# A helical minibinder against the glycine cleavage system H protein

The most distinctive residue of this site is a lysine on a protruding loop, the one that carries the lipoyl cofactor in H proteins. The target is the glycine cleavage system H protein from Rhodospirillales, and the binder is an 87-residue helical miniprotein. All the complexes here are computed, and the binding outcomes are predictions drawn from them, not measurements.

Target sequence: MAELFYTQEHQWISIENTVGTVGITDFAQKQLGDLVFVECPEVQKLYYKNEEVAVVESSKAASEVYMPVDGIILEINLILEAKPSLINSDPEGKGWIFRTKISNITDLRQLMDLKNYKSFLEESN

Starting binder: SKYMSPAEIQALREALRELFLAYLRAVDAGRAGDPEFVAEMRARIARAVGRVESEDRIELERILREGGDDVGEILRRMFRLVRRRAQ

Co-folded model of the target and the binder:
């Protein structure tokens, strides 16, 4: 069972060894509404922390997904092409967007745990 | 002008969102490949593209033509163009 870490831009990352699984939070998908399109990153491309790595488009809005840590993309969730609503129904599980090889695991120190993320949401709203 | 204006970007993006939602409903119903559905969607897409006055309309029409009956791929390619212009 992997612990989730969070960004202020509402991405989550789950880590197993040096591989991170990344998606958007339950809060983010609720703000966006029904998703219609996900543009996933390029597999085998290096992205740096805070670089735009994906885009999610809902019926009413779009949101950029920012890379939470430096890493090379290992795979993308191909199910999202035909079923972007999976992000709405299971955003922090089956609705993952991409997996990355994490370049420096100590980058995780700068991310929020669940408790801190919940506090961040209460202060921001 | 060469590229879509902010107003054209917003209008096309809103139209594409509605069209893709209709497409996804058809996928869920197992009807996304039905010839009548494809023809209807292609006509609706063409009307939305026809409202674009900038030279981007040429590329949008190309996307529509090249995509044939693959409504999902047509819409995904058009979203990518819209996103590039919005940046």
């Amino acid at each position: 069972m992997a612990e989730l870490f969070y960004t202020q831009e509402h991405q989550w990352i789950s880590i197993e060894n040096t591989v991170g699984t990344v998606g958007i939070t339950d809060f983010a998908q609720k703000q966006l509404g029904d998703l219609v399109f996900v543009e996933c990153p390029e597999v085998q491309k290096l992205y740096y922390k805070n670089e735009e790595v994906a885009v999610v488009e809902s019926s009413k809005a779009a949101s950029e997904v920012y890379m939470p840590v430096d890493g090379i993309i290992l795979e993308i969730n191909l199910i999202l092409e035909a079923k972007p609503s999976l992000i709405n129904s299971d955003p922090e599980g089956k609705g993952w967007i991409f997996r990355t090889k994490i370049s420096n695991i100590t980058d995780l120190r700068q991310l929020m745990d669940l408790k801190n993320y919940k506090s961040f949401l209460e202060e921001s709203n | 002008s060469k590229y879509m204006s902010p107003a054209e970007i917003q209008a096309l993006r809103e139209a594409l969102r509605e069209l893709f939602l209709a497409y996804l409903r058809a996928v869920d119903a197992g009807r996304a490949g039905d010839p009548e559905f494809v023809a209807e969607m292609r006509a609706r897409i063409a009307r939305a593209v026809g409202r674009v006055e900038s030279e981007d309309r040429i590329e949008l029409e190309r996307i529509l033509r090249e995509g044939g009956d693959d409504v999902g791929e047509i819409l995904r390619r058009m979203f990518r163009l819209v996103r590039r212009r919005a940046q």

That lysine is target Lys60, and nearby lies a hydrophobic patch of Val36, Phe37 and Val55, rimmed by glutamates. From binder helix 1, Arg13 and Arg17 pair with target Glu57, while Phe20, Leu21 and Leu24 gather around target Val36. From helix 4, Arg76 and Phe79 lean on target Phe37, and Arg80 and Arg83 reach target Glu39. Every mutation is in the binder, and each mutant is built on and compared with the current lead, initially the starting design.

## The acidic rim and the lysine loop

For Gln87→Val, the prediction is essentially unchanged binding. The C-terminal glutamine only grazes target Glu52, and valine finds no lasting partner, so there seems little to lose. The glutamine stays.

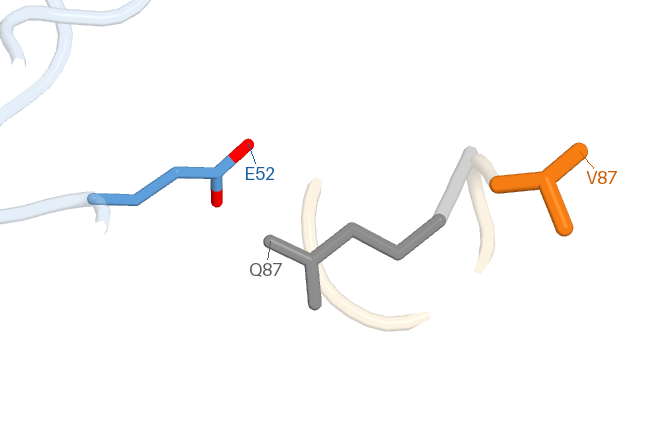
Gln87→Val near target Glu52, with the old side chain in gray, the new one in orange and target residues in blue. The close-ups each come from a single predicted structure, whose polar contacts are dashed; the text goes by what most predictions agree on, which may be fewer bonds.

When Arg17→Phe is introduced, predicted binding declines. Arginine forms a salt bridge with target Glu57, lies along Ser59, Lys60 and Ala61, and hydrogen-bonds to the backbone of Ser58 and Lys60. The mutant cannot be placed reliably, but a phenyl ring offers neither charge nor hydrogen-bond donors, which probably matters against this loop.

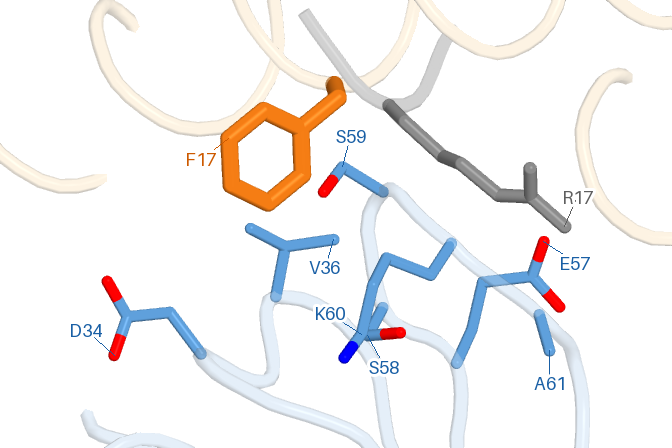
Arg17→Phe beside target Asp34, Val36 and the stretch from Glu57 to Ala61.

## Around target Val36 and Phe37

The Lys2→Glu + Phe20→Tyr mutant should, as modelled, bind about as well as the current lead. Position 2 has no persistent target contact either way. Tyrosine keeps the ring against target Val36 and Phe37 and adds a hydrogen bond to the Glu81 backbone. Binder Leu24 picks up target Ala82, while Arg17 stops resting on target Lys60. Neither mutation is kept.

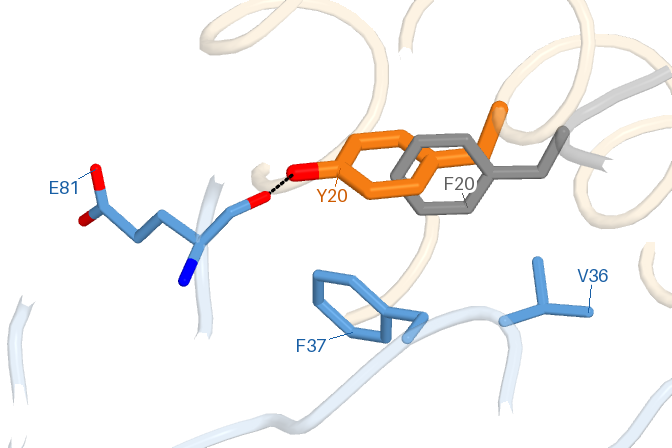
Phe20→Tyr with target Val36, Phe37 and Glu81.

Phe79→Met is expected to improve binding. Methionine touches the same target residues, Phe37 and Glu57, so its partners alone do not explain the gain. A flexible chain may let the helices settle differently: binder Leu21 now reaches target Ser59, and Arg13 no longer presses against target Glu57. This mutant becomes the current lead.

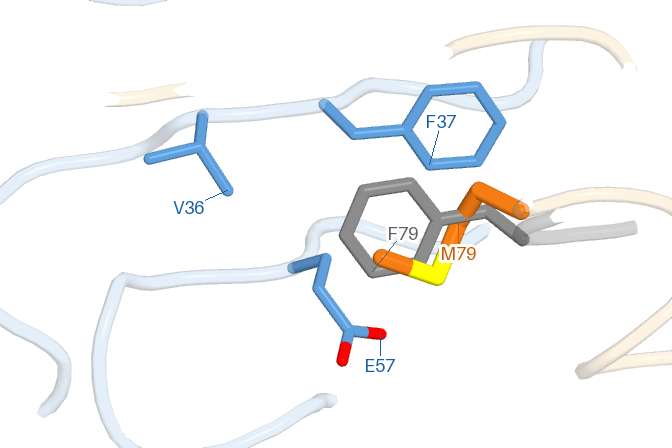
Phe79→Met with target Val36, Phe37 and Glu57.

## Helix 4 and the flanks of the patch

For Arg83→Ala, the computed call is binding sharply down. Arginine bridges to target Glu39 and Glu52 and covers Val55. The mutant has no trustworthy placement, but a methyl group is presumably too small to supply either the charge pairing or the cover.

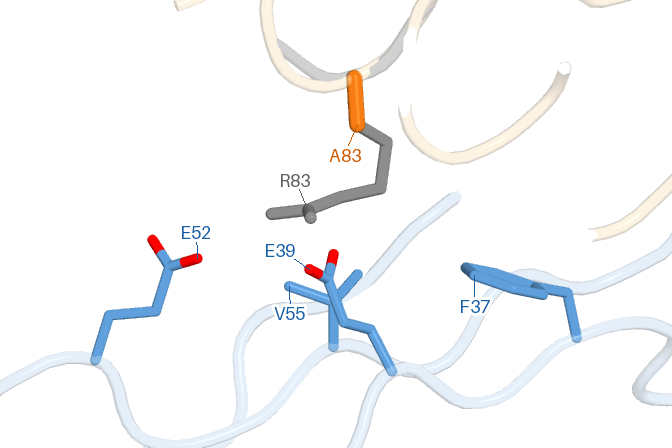
Arg83→Ala, laid onto the earlier design's pose, with target Phe37, Glu39, Glu52 and Val55.

With Arg76→Ile in the current lead, predicted binding falls steeply. Arginine lies against target Phe37 and Glu81 and hydrogen-bonds to the Glu81 backbone. The mutant's docking is uncertain, though short, branched isoleucine is unlikely to span both residues and has no polar tip.

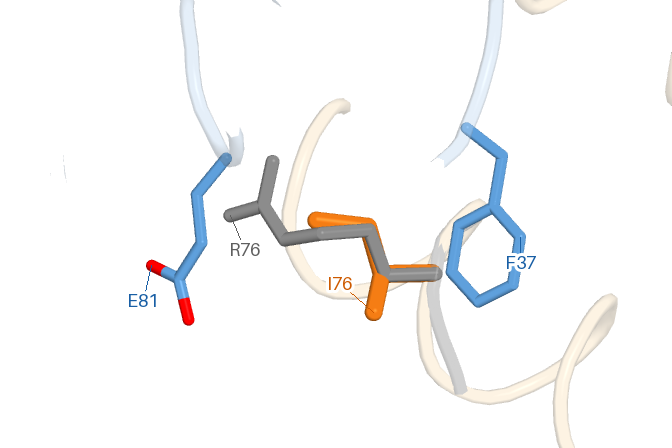
Arg76→Ile, superposed on the earlier design's pose, with target Phe37 and Glu81.

The Leu24→His + Arg83→Ile mutant is predicted to bind far more tightly than the current lead. On helix 1, histidine keeps leucine's contacts with target Val36 and Pro84 and adds a hydrogen bond to the Val36 backbone. Isoleucine gives up the salt bridges but covers target Phe37 as well as Val55, while binder Arg76 loses its backbone hydrogen bond. Nonpolar bulk can apparently stand in for charge at 83, although neither mutation can be credited alone. Both are carried forward.

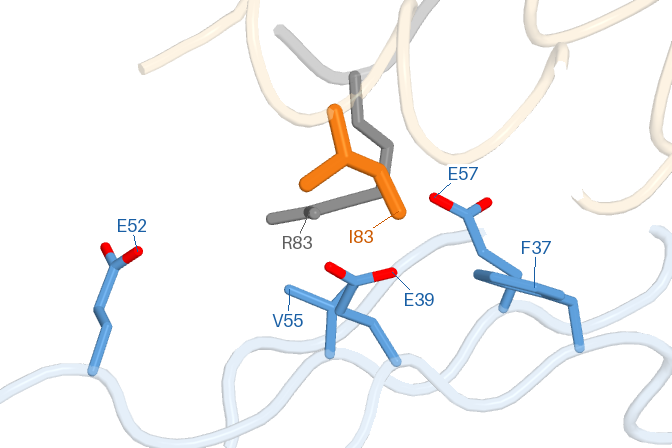
Arg83→Ile with target Phe37, Glu39, Glu52, Val55 and Glu57.

Leu21→Phe + Arg76→Thr is expected to weaken binding. Phenylalanine extends from target Val36 to Asp34. Threonine still touches target Phe37 but loses Glu81, with which arginine forms a salt bridge in this lead. Binder Arg80 gains a bridge to target Glu39, and Arg17 loses its hydrogen bond to the target Lys60 backbone. Shortening residue 76 is a plausible cause, but the phenylalanine may contribute.

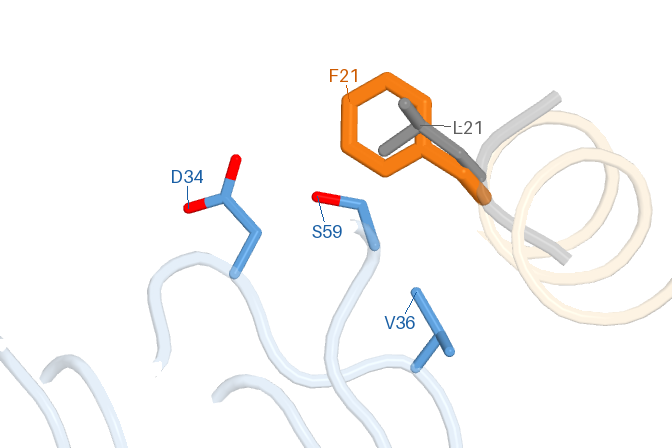
Leu21→Phe with target Asp34, Val36 and Ser59.

## Helix 2 and the hydrophobic centre

The call for Arg44→Glu is flat predicted binding. Neither side chain engages the target from this helix 2 position, which probably explains why reversing the charge matters so little, even though binder Arg17 again loses its bond to the target Lys60 backbone. The lead is unchanged.

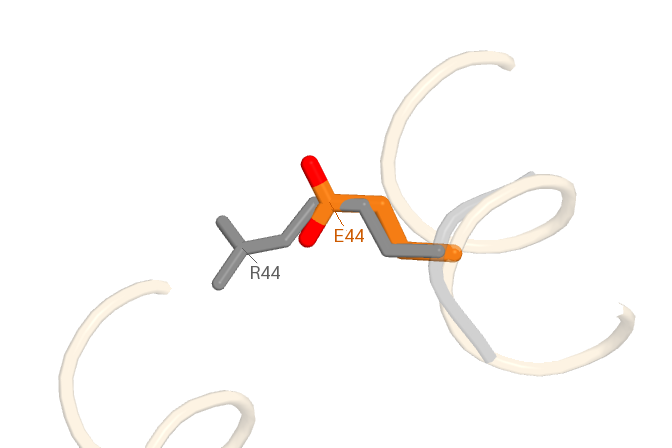
Arg44→Glu, with no target residue close enough to draw.

When Phe20→Tyr enters the current lead alone, modelled binding declines. The ring still sits on target Val36 and Phe37, and binder Arg80 gains a salt bridge to target Glu39, but the earlier tyrosine's hydrogen bond to target Glu81 is absent. Perhaps a hydroxyl is tolerated here only when a partner repays the cost of removing it from water.

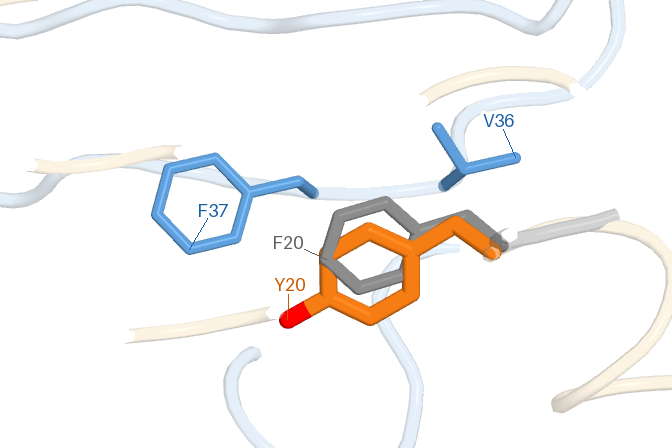
Phe20→Tyr against target Val36 and Phe37.

## Between target Glu57 and Glu81

The Arg13→Val + Arg76→Ala mutant should, by prediction, bind far less tightly. Valine merely brushes target Glu57 and alanine scarcely reaches target Phe37, so the arginines' salt bridges to Glu57 and Glu81 disappear. Binder Arg17 trades its packing against target Lys60 for a bond to the Ser58 backbone. Lost charge pairing and lost bulk are the likely costs, though each position's share is unknown.

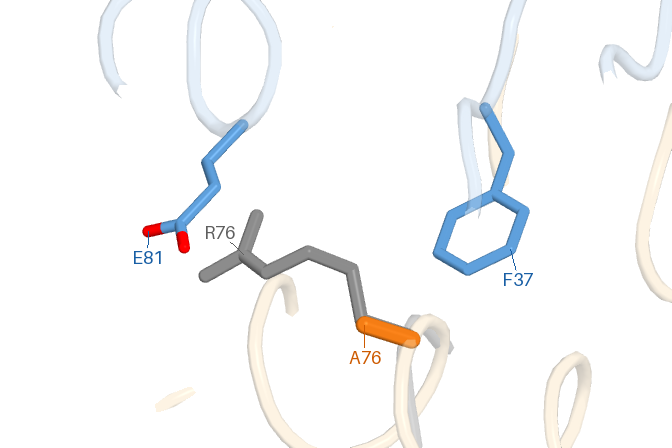
Arg76→Ala with target Phe37 and Glu81.

Ile83→Asn is expected to weaken binding. Asparagine hydrogen-bonds to target Glu39 but abandons isoleucine's packing against Phe37 and Val55. Binder Arg76 also swaps its salt bridge with target Glu81 for a backbone hydrogen bond. Together with the alanine result, this suggests that position 83 needs to cover target Val55.

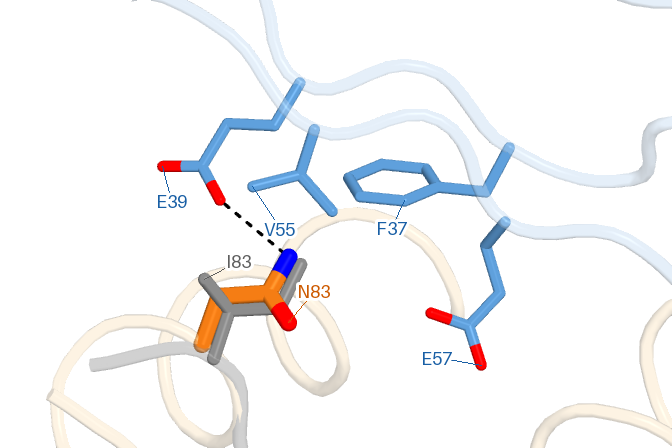
Ile83→Asn with target Phe37, Glu39, Val55 and Glu57.

For Arg17→His, the prediction is a large drop in binding. Histidine hydrogen-bonds to target Glu57 and the Ser58 backbone and touches Ser59, but it forms no salt bridge and misses Lys60 and Ala61. Binder Arg76 loses its bridge to target Glu81 too. As with phenylalanine, a ring seems a poor substitute for arginine's reach and charge.

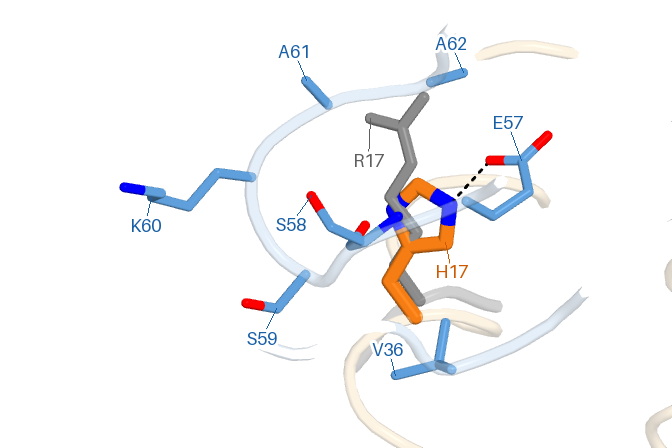
Arg17→His beside target Val36 and the stretch from Glu57 to Ala62.

When Arg13→Lys + Leu21→Met is introduced, computed binding falls sharply. Lysine keeps the salt bridge to target Glu57, and methionine adds target Asp34 and Ser59 to leucine's contact with Val36. These local contacts do not explain the drop. The visible loss is the bridge from binder Arg76 to target Glu81, and neither mutation can be singled out.

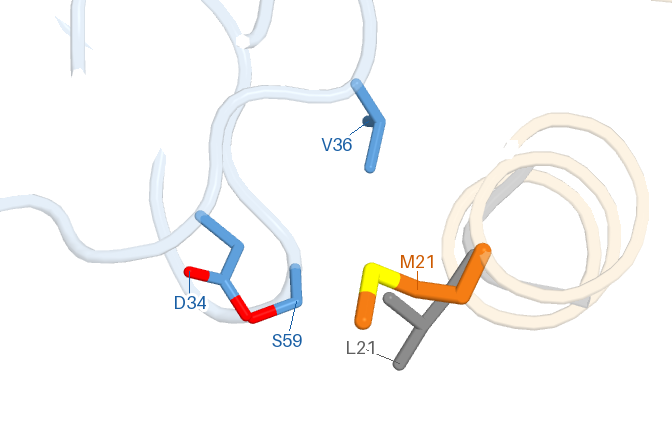
Leu21→Met with target Asp34, Val36 and Ser59.

## The Val36 backbone and the Glu39 edge

The His24→Tyr mutant is predicted to bind about as well as the current lead. Tyrosine reproduces the hydrogen bond to the target Val36 backbone and the contacts with Val36 and Pro84, so either polar ring appears to suit this spot. Histidine stays.

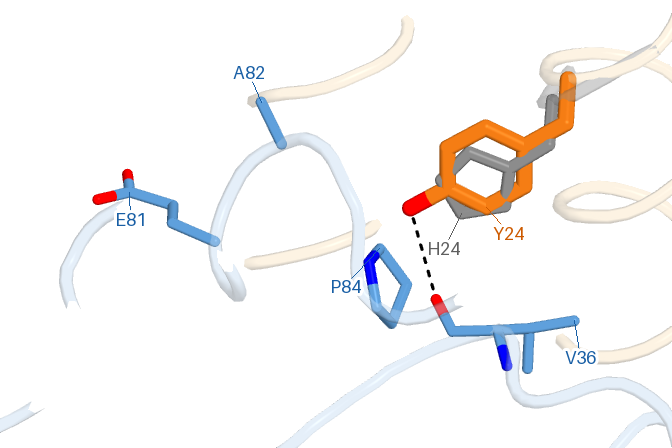
His24→Tyr with target Val36, Glu81, Ala82 and Pro84.

Gln87→Arg is expected to improve binding. Where glutamine only skims target Glu52, arginine forms salt bridges with Glu39 and Glu52. These are the former partners of binder Arg83, so the terminus plausibly restores that pairing while Ile83 covers the hydrophobic patch. The mutation is kept.

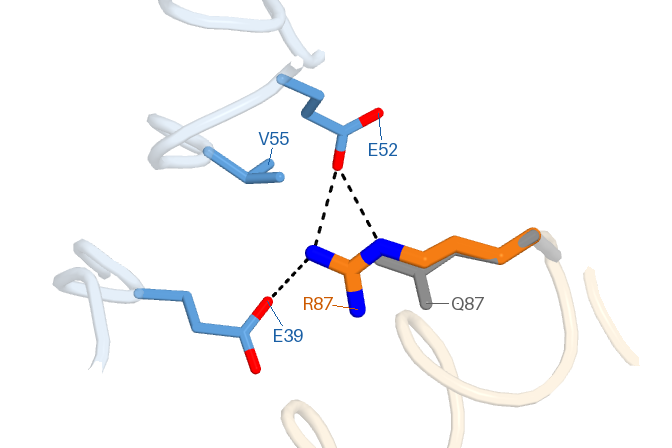
Gln87→Arg with target Glu39, Glu52 and Val55.

## The interface as a whole

The best design of the series carries Leu24→His + Phe79→Met + Arg83→Ile + Gln87→Arg. Its interface is modelled with confidence, and its predicted binding is far better than that of the start.

Final binder: SKYMSPAEIQALREALRELFLAYHRAVDAGRAGDPEFVAEMRARIARAVGRVESEDRIELERILREGGDDVGEILRRMMRLVIRRAR

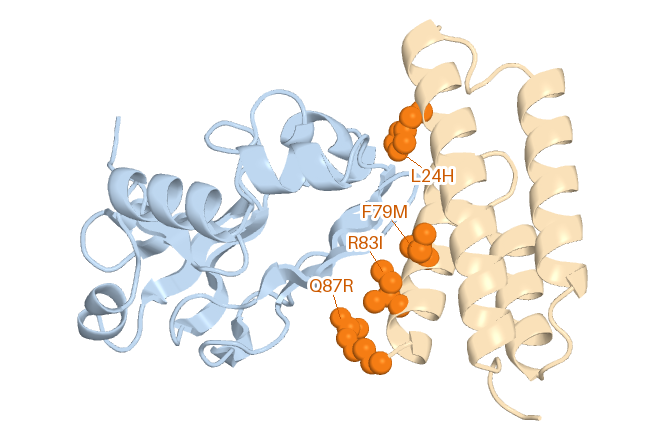
The final complex, with the target in pale blue, the binder in pale orange and side chains that differ from the start as orange spheres.

The predictions favor nonpolar cover over target Val36, Phe37 and Val55, supplied by binder Phe20 and Leu21, a flexible methionine at 79 and isoleucine at 83. At binder position 24, they accept histidine or tyrosine, rings that both pack and hydrogen-bond to the target backbone.

Around that centre, they favor long, positive side chains on the binder: Arg17 for target Glu57 and the lysine loop, Arg76 for target Phe37 and Glu81, and Arg87 for target Glu39 and Glu52. Binder Arg13 and Leu21 look worth keeping, though each is changed only alongside another mutation. The changes to avoid, on these predictions, are rings at 17, shorter side chains at 76, small or short polar residues at 83, and an unpartnered hydroxyl at 20.